Designing a minibinder for the strand face of a DUF3823 protein

The target is a DUF3823 domain-containing protein from Emticicia aquatilis; DUF stands for "domain of unknown function".

Target sequence: MTFGSCSRQETVPKEYSEFKGELFGKQVVISEKDSANINTVRVLGVNPNGEYTGAIVTNSLFFSGDDCITVGAWFFNAYAHAENPKDSLYKFLKNSLVVGQKAENIVGQRLSWNVYYKKANNIKLLEGENKNIEVVEVREVTTERNKIQQGYFPKTFWATYKIRGTFDELGKIDGVLKLKYLIY

The binder is an 89-residue, three-helix minibinder.

Starting binder sequence: MLTPAEKAKRILEGVINMLDELYEGLEEAAARGGKKSRRLALTLAIAILNLIEGSDEFMELTPDDPEVTRPVKEKQEALVEAIEKKLAQ

The site is a broad face of target β-strands, edged by loops. Its middle is greasy (Val41, Val43, Phe62, Phe76), with charged residues such as Glu51, Asp66 and Arg110 around it. Binder helices 1 and 2 make nearly all the contacts. Structures and binding effects here are computed predictions, not measurements. Each variant is compared with the reference, the best design so far, and its substitutions are kept only if it is predicted to bind better.

1. Problem: Lys7, on helix 1, only grazes the target's Asn77. Suppose someone swapped in Lys7Gly. Would that be an upgrade for binding?
Solution: No, the prediction is more of a wash, and the reference stays. Gly7 has no steady contact, and binder Arg39 loses its salt bridge to Asp66. Lys7 probably had little to lose.

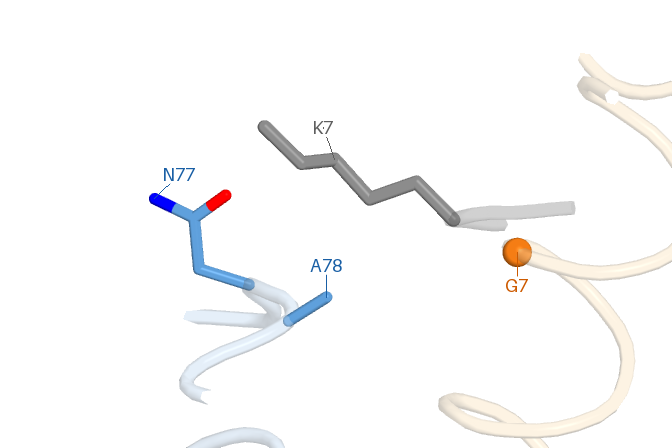
Lys7Gly near the target's Asn77 and Ala78, with the old side chain in gray, the new residue in orange and the target in blue. In every panel, a dashed line is a polar contact in that particular model; some don't hold up in repeat predictions, and the text doesn't count them.

2. Problem: On helix 2, Leu42 sits against the target's Phe62, Asp66, Lys118 and Ile123, Gly54 skims Trp74 and Phe76, and Leu49 touches nothing steadily. Is the Leu42Val/Leu49Tyr/Gly54Ala variant a better binder than the reference?
Solution: Yes, it's the better binder by prediction, and all three substitutions carry forward. Val42 keeps Phe62 and Asp66 and meets Tyr116, Tyr49 reaches Leu125, and Ala54 settles against Trp74 and Phe76. The added nonpolar contact may help, but the three can't be separated.

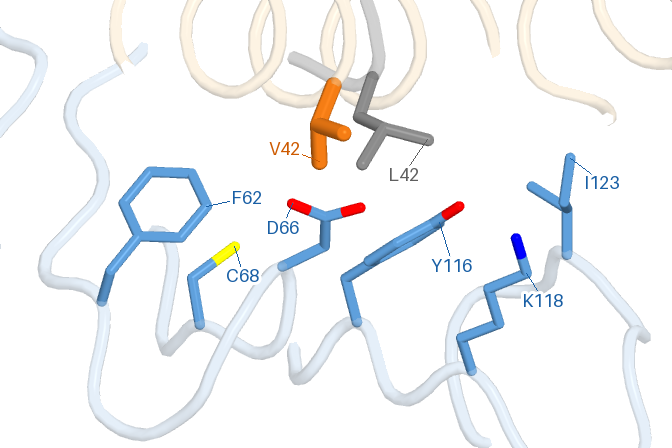
Leu42Val beside the target's Phe62, Asp66, Tyr116 and Ile123.

3. Problem: Ile46, mid-helix 2, nestles against the target's Thr70, Tyr116 and Leu125. Say we engineered Ile46Trp into the binder. Gain, loss, or no real change in binding?
Solution: A predicted loss, so Ile46 stays. Trp46 touches the same three residues, so the contacts don't explain the result. Perhaps the much larger ring system is simply harder to fit.

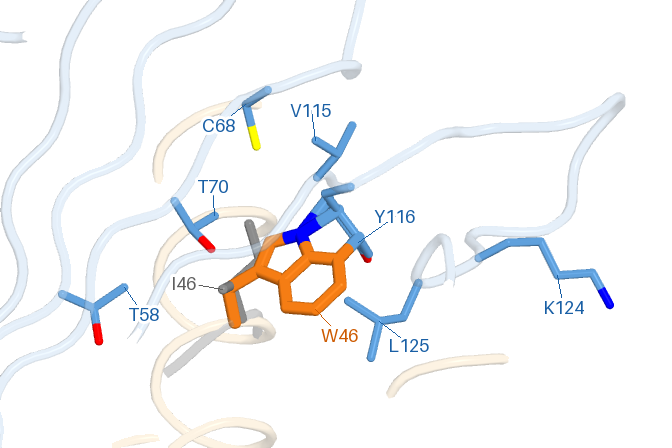
Ile46Trp among the target's Thr70, Tyr116 and Leu125.

4. Problem: Met18 (helix 1) covers the target's Val43, Gly45, Ala55 and Ile56. On helix 2, Arg38 forms a salt bridge with Asp66, though Lys118 is close, and Val42 lies on Phe62, Asp66 and Tyr116. What happens to binding in the Met18Lys/Arg38Ser/Val42Gln variant?
Solution: It likely goes down, by a large margin, and the reference stays. The modelled pose shifts. Lys18 ends up near the target's Arg42, a like charge, Ser38 touches nothing steadily, and Gln42 only brushes Asp66 and Ile123. Putting polar or charged groups on greasy strands is a plausible cause, though the three came together.

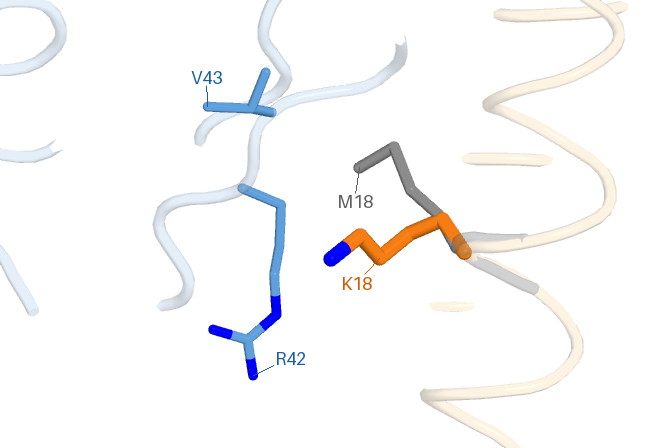
Met18Lys near the target's Arg42 and Val43, with the old binder laid onto the new pose.

5. Problem: On helix 2, Arg39 rests on the target's Phe62 and its side chain hydrogen-bonds to the backbone of Gly65, while Leu44 covers Val41. Ala30 and Met59 have no steady contact. Is the Ala30Leu/Arg39Asn/Leu44Tyr/Met59Leu variant a stronger or weaker binder than the reference?
Solution: Stronger, according to the prediction, and all four substitutions carry forward. Asn39 trades the Gly65 bond for one to the target's Asn37 and keeps Phe62. Tyr44 still covers Val41, and Leu30 and Leu59 remain off the target. The contacts don't show which substitution matters.

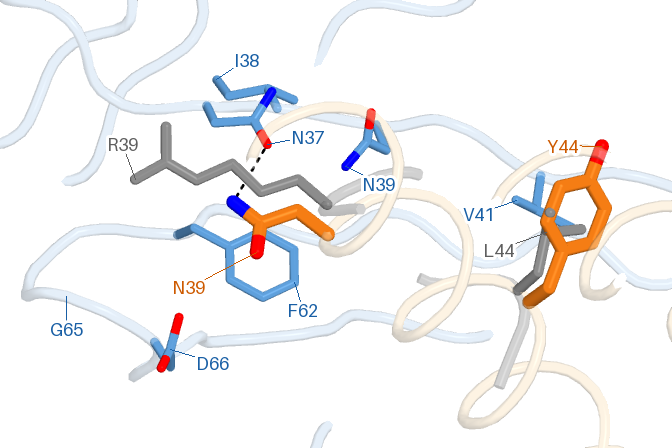
Arg39Asn and Leu44Tyr near the target's Asn37, Val41, Phe62 and Gly65.

6. Problem: Lys36, near the start of helix 2, just brushes the target's Asn37. Suppose someone swapped in Lys36Arg. Would that be an upgrade for binding?
Solution: Yes, a predicted upgrade, and Arg36 joins the reference. Its side chain now hydrogen-bonds to the backbone of Ser35 and lies against Asn37. Arginine keeps the positive charge and offers more hydrogen-bonding groups than lysine, which probably helps at this polar loop.

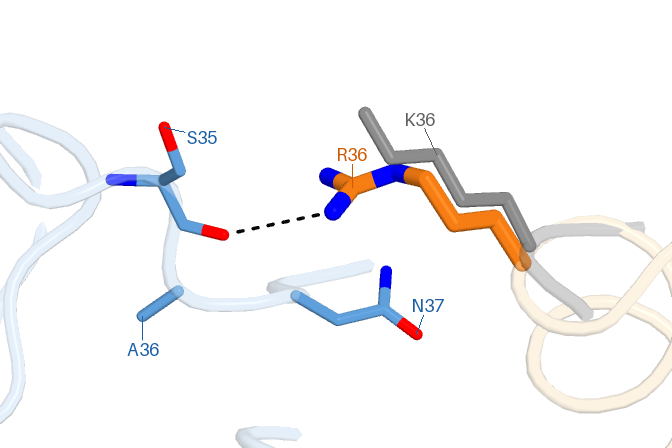
Lys36Arg at the target loop of Ser35, Ala36 and Asn37.

7. Problem: The side chain of Asn17 (helix 1) hydrogen-bonds to the backbone of the target's Val46. Met18 now covers Val43, Leu44, Gly45, Ala55, Ile56 and Phe76. On helix 2, Asn39 bonds to Asn37 and the Gly65 backbone and touches Phe62, while Ile46 meets Thr58, Thr70, Tyr116 and Ile123. Is the Asn17Leu/Met18Tyr/Asn39His/Ile46Val variant a better binder than the reference?
Solution: No, it's predicted to be a much poorer binder. The pose shifts, Leu17 touches nothing steadily, and Tyr18 keeps only Leu44 and Gly45. His39 loses Asn37, and Val46 loses Ile123. Tyrosine's rigid ring may not replace flexible methionine, but four changes are mixed here.

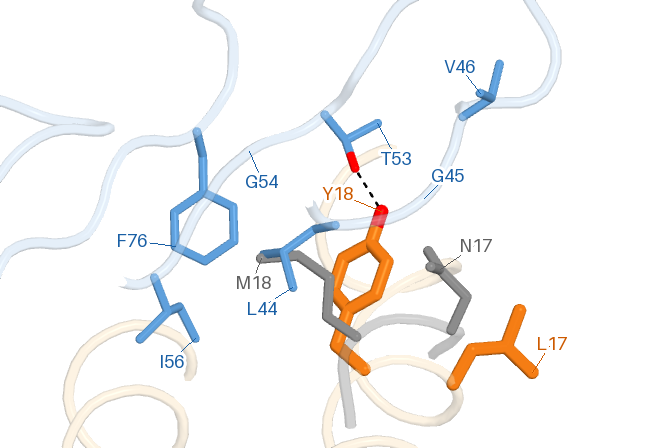
Met18Tyr and Asn17Leu near the target's Leu44, Gly45, Val46 and Phe76.

8. Problem: Ile11 (helix 1) touches the target's Phe76. On helix 2, Thr43 hydrogen-bonds to Ser60 and lies on the target's Asn39 and Val41, Asn39 makes the contacts just described, and Leu61 grazes Val107. Say we engineered Ile11Val/Asn39Gln/Thr43Leu/Leu61Ala into the binder. Gain, loss, or no real change in binding?
Solution: A large predicted loss. Val11 and Gln39 keep their predecessors' contacts, and Ala61 has none. Leu43 touches more residues but cannot hydrogen-bond to Ser60, which may be part of the cost.

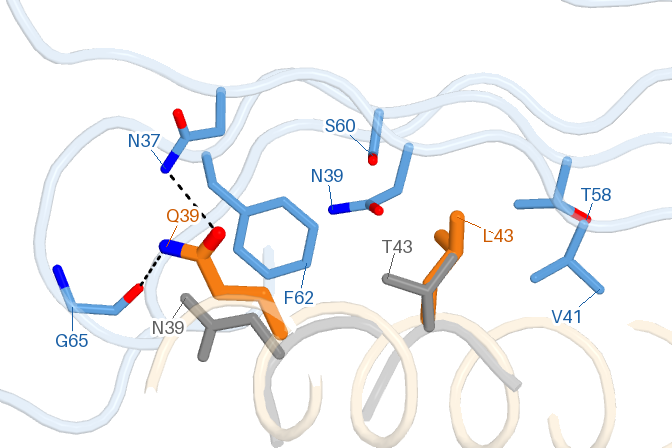
Thr43Leu and Asn39Gln around the target's Asn37, Val41, Ser60 and Phe62.

9. Problem: Glu21 (helix 1) lies against the target's Val43. On helix 2, Ala54 sits on Trp74 and Phe76, and Asn39 holds Asn37, Phe62 and Gly65. What happens to binding in the Glu21Ile/Asn39Arg/Ala54Gly variant?
Solution: It likely goes down. Ile21 keeps Val43, Arg39 loses Asn37, and Gly54 only skims its two aromatic neighbors. Binder Arg36 also loses Ser35 and Asn37. Less nonpolar surface at position 54 may contribute, but no single change can be blamed.

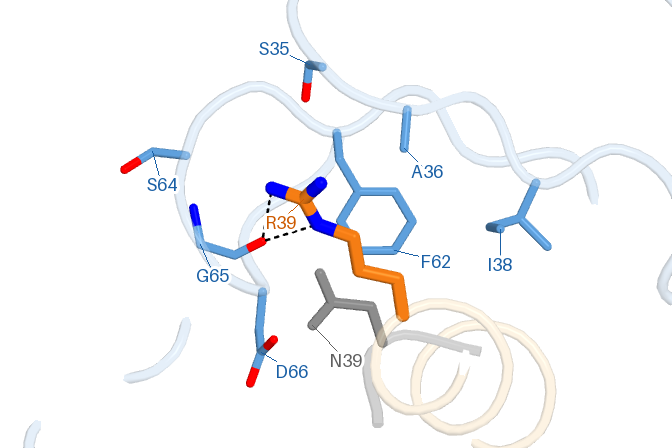
Asn39Arg near the target's Phe62, Gly65 and Asp66.

10. Problem: Phe58, late in helix 2, covers the target's Phe76 and Gly108. Met18, Asn39 and Ile46 make the contacts given earlier. Is the Met18Tyr/Asn39His/Ile46Gln/Phe58Gln variant a stronger or weaker binder than the reference?
Solution: Much weaker, by prediction, with a shifted pose. Tyr18 gains hydrogen bonds to the backbone of Thr53 and Gly54 but keeps only Leu44 of its old neighbors. His39 loses Asn37, Gln46 bonds to Thr70, and Gln58 touches nothing steadily. Polar groups replacing greasy ones probably hurt overall.

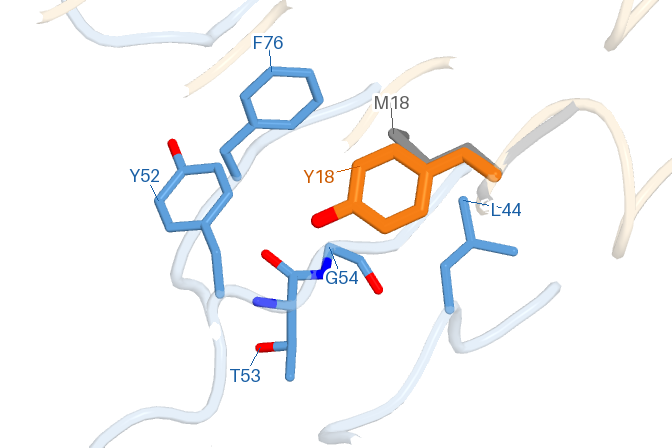
Met18Tyr near the target's Leu44, Thr53 and Gly54, with the old binder laid onto the new pose.

11. Problem: Asn17 and Arg36 each hydrogen-bond to target backbone, at Val46 and Ser35, while Met18 and Ile46 cover greasy ground. Suppose someone swapped in Asn17Met/Met18Ile/Arg36Gln/Ile46Ser. Would that be an upgrade for binding?
Solution: No, a steep predicted downgrade. Met17 touches Val46, Asn47 and Pro48 without the hydrogen bond. Ile18 loses Leu44, Ala55 and Ile56, Gln36 merely grazes Asn37 and the target's Asn39, and Ser46 loses Thr58 and Ile123. Lost hydrogen bonds and lost bulk could both matter.

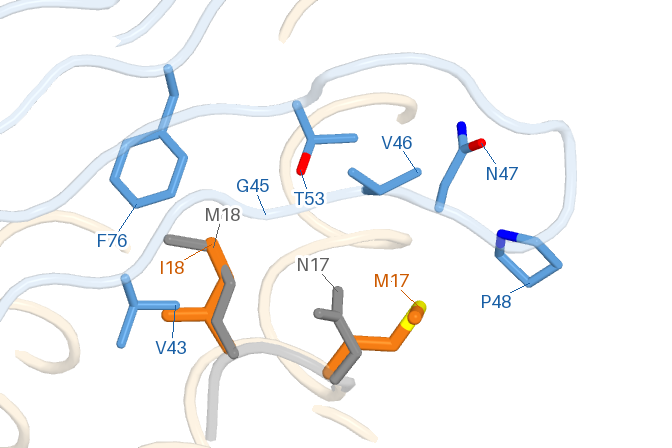
Met18Ile and Asn17Met near the target's Val43, Gly45, Val46 and Pro48.

12. Problem: On helix 1, Gly14 skims the target's Gly45, Val46, Asn47 and Thr53, and Leu22 covers Val43. On helix 2, Leu40 lies on the target's Asn39, and Phe58 on Phe76 and Gly108. Is the Gly14Ala/Leu22Ala/Leu40Gln/Phe58Leu variant a better binder than the reference?
Solution: No, a far poorer one by prediction. Ala14 firms up its contact with Asn47, but Ala22, Gln40 and Leu58 make only glancing contact. Reduced nonpolar contact is a likely factor, shared among several positions.

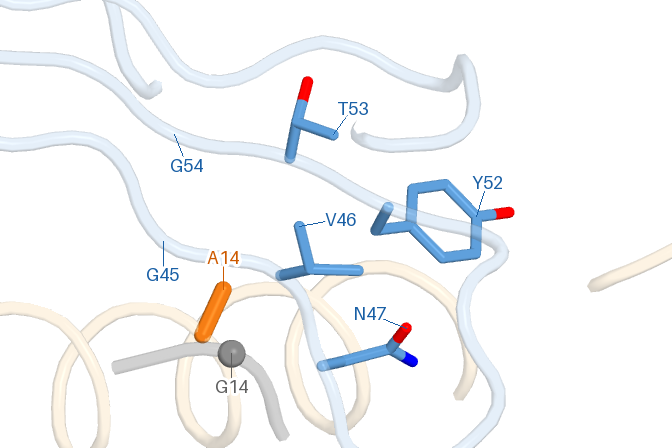
Gly14Ala near the target's Gly45, Val46, Asn47 and Thr53.

13. Problem: Glu13 (helix 1) grazes the target's Val46, Asn47 and Pro48. On helix 2, Leu40 lies on Asn39, and Glu53 touches Trp74 and forms a salt bridge with Arg110. Leu87 (helix 3) skims Asn121, Asn122 and Ile123. Say we engineered Glu13Asp/Leu40Ile/Glu53Asp/Leu87Val into the binder. Gain, loss, or no real change in binding?
Solution: A large predicted loss. Asp13 and Val87 settle on Pro48 and Ile123. Ile40 only grazes Asn39, and Asp53 keeps the salt bridge but loses Trp74, perhaps because it is shorter. The contacts don't single out a culprit.

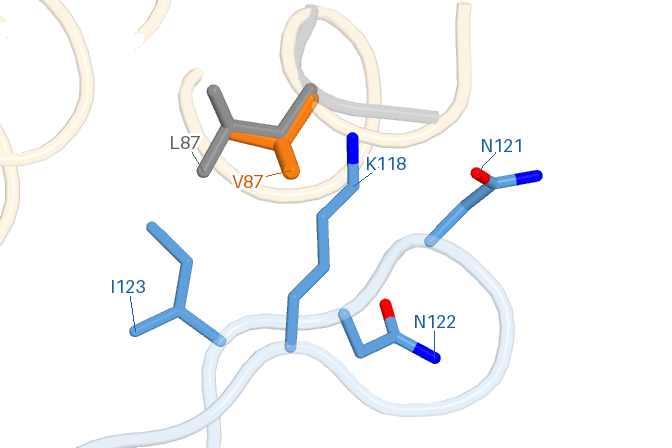
Leu87Val near the target's Asn121, Asn122 and Ile123.

14. Problem: Leu40 lies on the target's Asn39, close to Val41. What happens to binding in the Leu40Glu variant?
Solution: It likely goes down, and by a lot. Glu40 merely skims Asn39, while binder Lys35 loses its salt bridge to Asp66 and Arg36 its bond to Ser35. This is a lone substitution, so the loss belongs to it, and a negative charge in place of a greasy side chain is the likely reason.

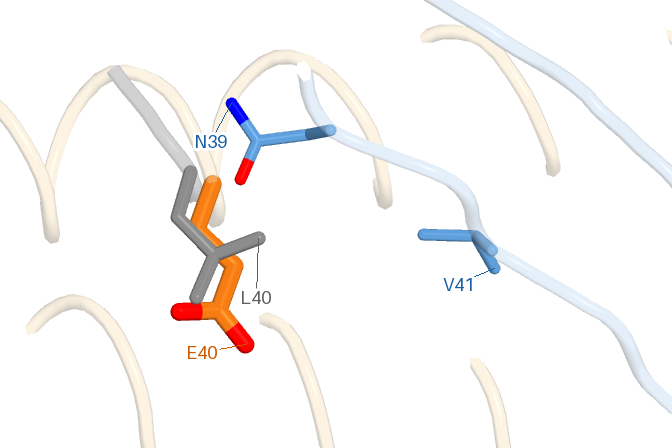
Leu40Glu beside the target's Asn39 and Val41.

15. Problem: Leu22, on helix 1, covers the target's Val43. Is the Leu22Met variant a stronger or weaker binder than the reference?
Solution: Much weaker, by prediction. Yet Met22 keeps Val43 and adds Val41. Elsewhere, Arg36 loses Ser35, Ile46 loses Thr58 and Glu53 loses Trp74. The local contacts don't explain so large a drop.

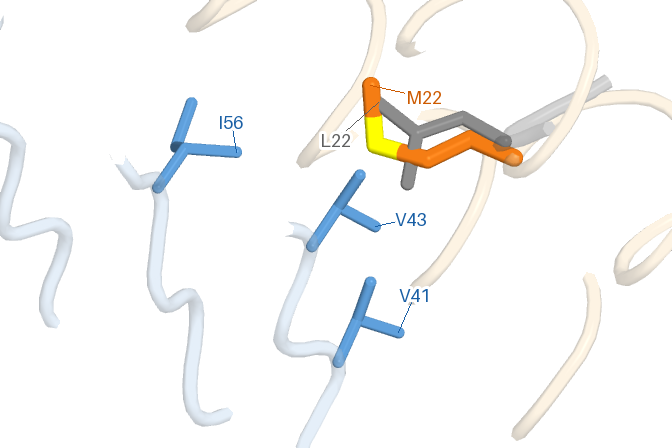
Leu22Met near the target's Val41, Val43 and Ile56.

16. Problem: Leu22 and Leu40 sit as before. Asn50 (helix 2) hydrogen-bonds to the target's Thr58 and touches Trp74, and Ala88 (helix 3) grazes Asn121. Suppose someone swapped in Leu22Tyr/Leu40Met/Asn50Asp/Ala88Met. Would that be an upgrade for binding?
Solution: No, a large predicted downgrade. Tyr22 gains several contacts, including hydrogen bonds to the backbone of Arg42, Val43 and Ile56. Met40 keeps Asn39, and Met88 sits on Asn121. Asp50 loses its bond to Thr58, one possible cost, but the contacts gained make the size of the drop hard to explain.

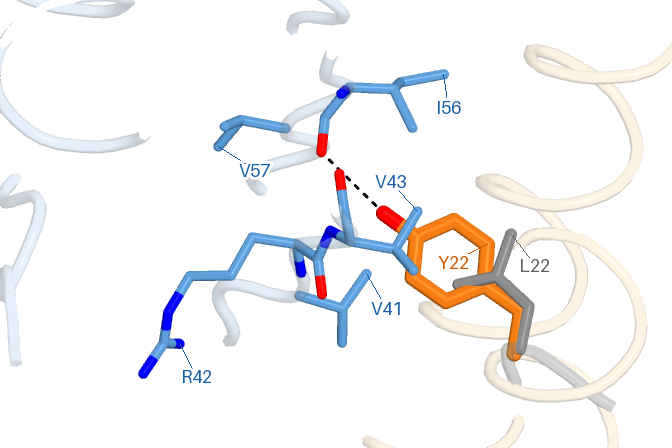
Leu22Tyr among the target's Val41, Arg42, Val43 and Ile56.

17. Problem: Glu53 touches the target's Trp74 and pairs with Arg110. Is the Glu53Gln variant a better binder than the reference?
Solution: No, it's predicted to be a poorer binder. Gln53 only grazes Trp74 and has no salt bridge. With a single substitution, the likely reason is plain: glutamine is neutral and cannot pair with Arg110's charge.

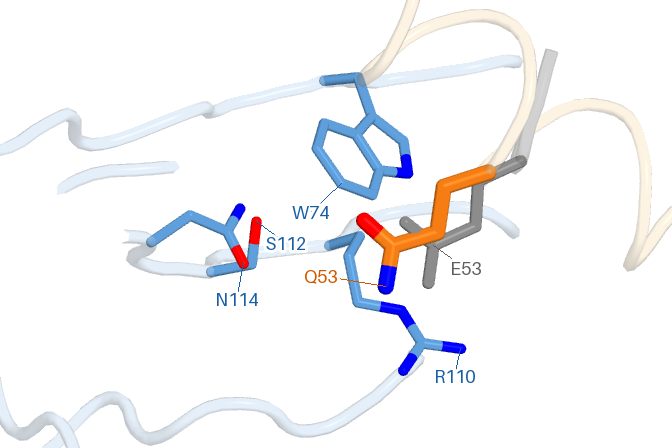
Glu53Gln near the target's Trp74 and Arg110.

18. Problem: Asn17 and Asn39 hold their hydrogen bonds, and Ala47 (helix 2) lies on the target's Val41 and Thr58. Say we engineered Asn17Asp/Asn39Ser/Ala47Lys into the binder. Gain, loss, or no real change in binding?
Solution: A large predicted loss. The pose shifts, Asp17 and Ser39 touch nothing steadily, and Lys47 moves to Ile38. Met18 also loses Val43, Gly45 and Ala55. A long, charged side chain probably suits Ala47's snug spot poorly, though it isn't isolated.

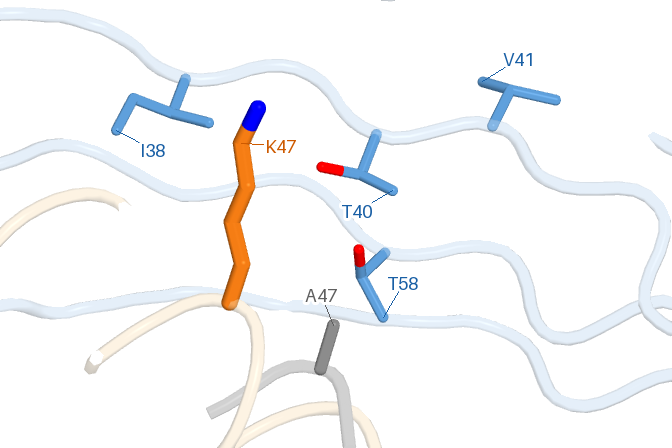
Ala47Lys near the target's Ile38, Val41 and Thr58.

The overall best is therefore the Lys36Arg variant, which also carries Ala30Leu, Arg39Asn, Leu42Val, Leu44Tyr, Leu49Tyr, Gly54Ala and Met59Leu. It is predicted to bind far better than the starting design.

Final binder sequence: MLTPAEKAKRILEGVINMLDELYEGLEEALARGGKRSRNLAVTYAIAIYNLIEASDEFLELTPDDPEVTRPVKEKQEALVEAIEKKLAQ

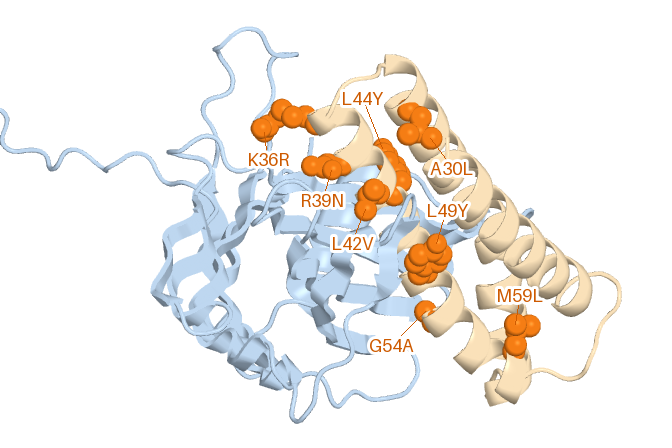
The whole final complex, with the target in pale blue, the binder in pale orange and the side chains changed from the start as orange spheres.

What does this target want from a binder? The predictions favor a nonpolar core facing the strands. Leu22 and Leu40 have the clearest support, since Leu22Met and Leu40Glu each hurt badly alone. Ile46 is better left alone than enlarged to tryptophan. Met18 and Phe58 also look worth keeping, but their replacements were tested only in groups.

Around that core, the predictions favor matched polar contacts. Arg36 suits the Ser35 loop, and Glu53 suits Arg110, both supported by single substitutions. Asn17, Asn39 and Thr43 make hydrogen bonds that seem worth preserving, with less certainty because their changes came in company. Small nonpolar residues fit at 42, 47 and 54, again on grouped evidence.

Avoid charge on the greasy strands, and don't assume more contacts mean better binding: Leu22Met added a neighbor and still fared much worse. Lys7, at the edge, appears free to change.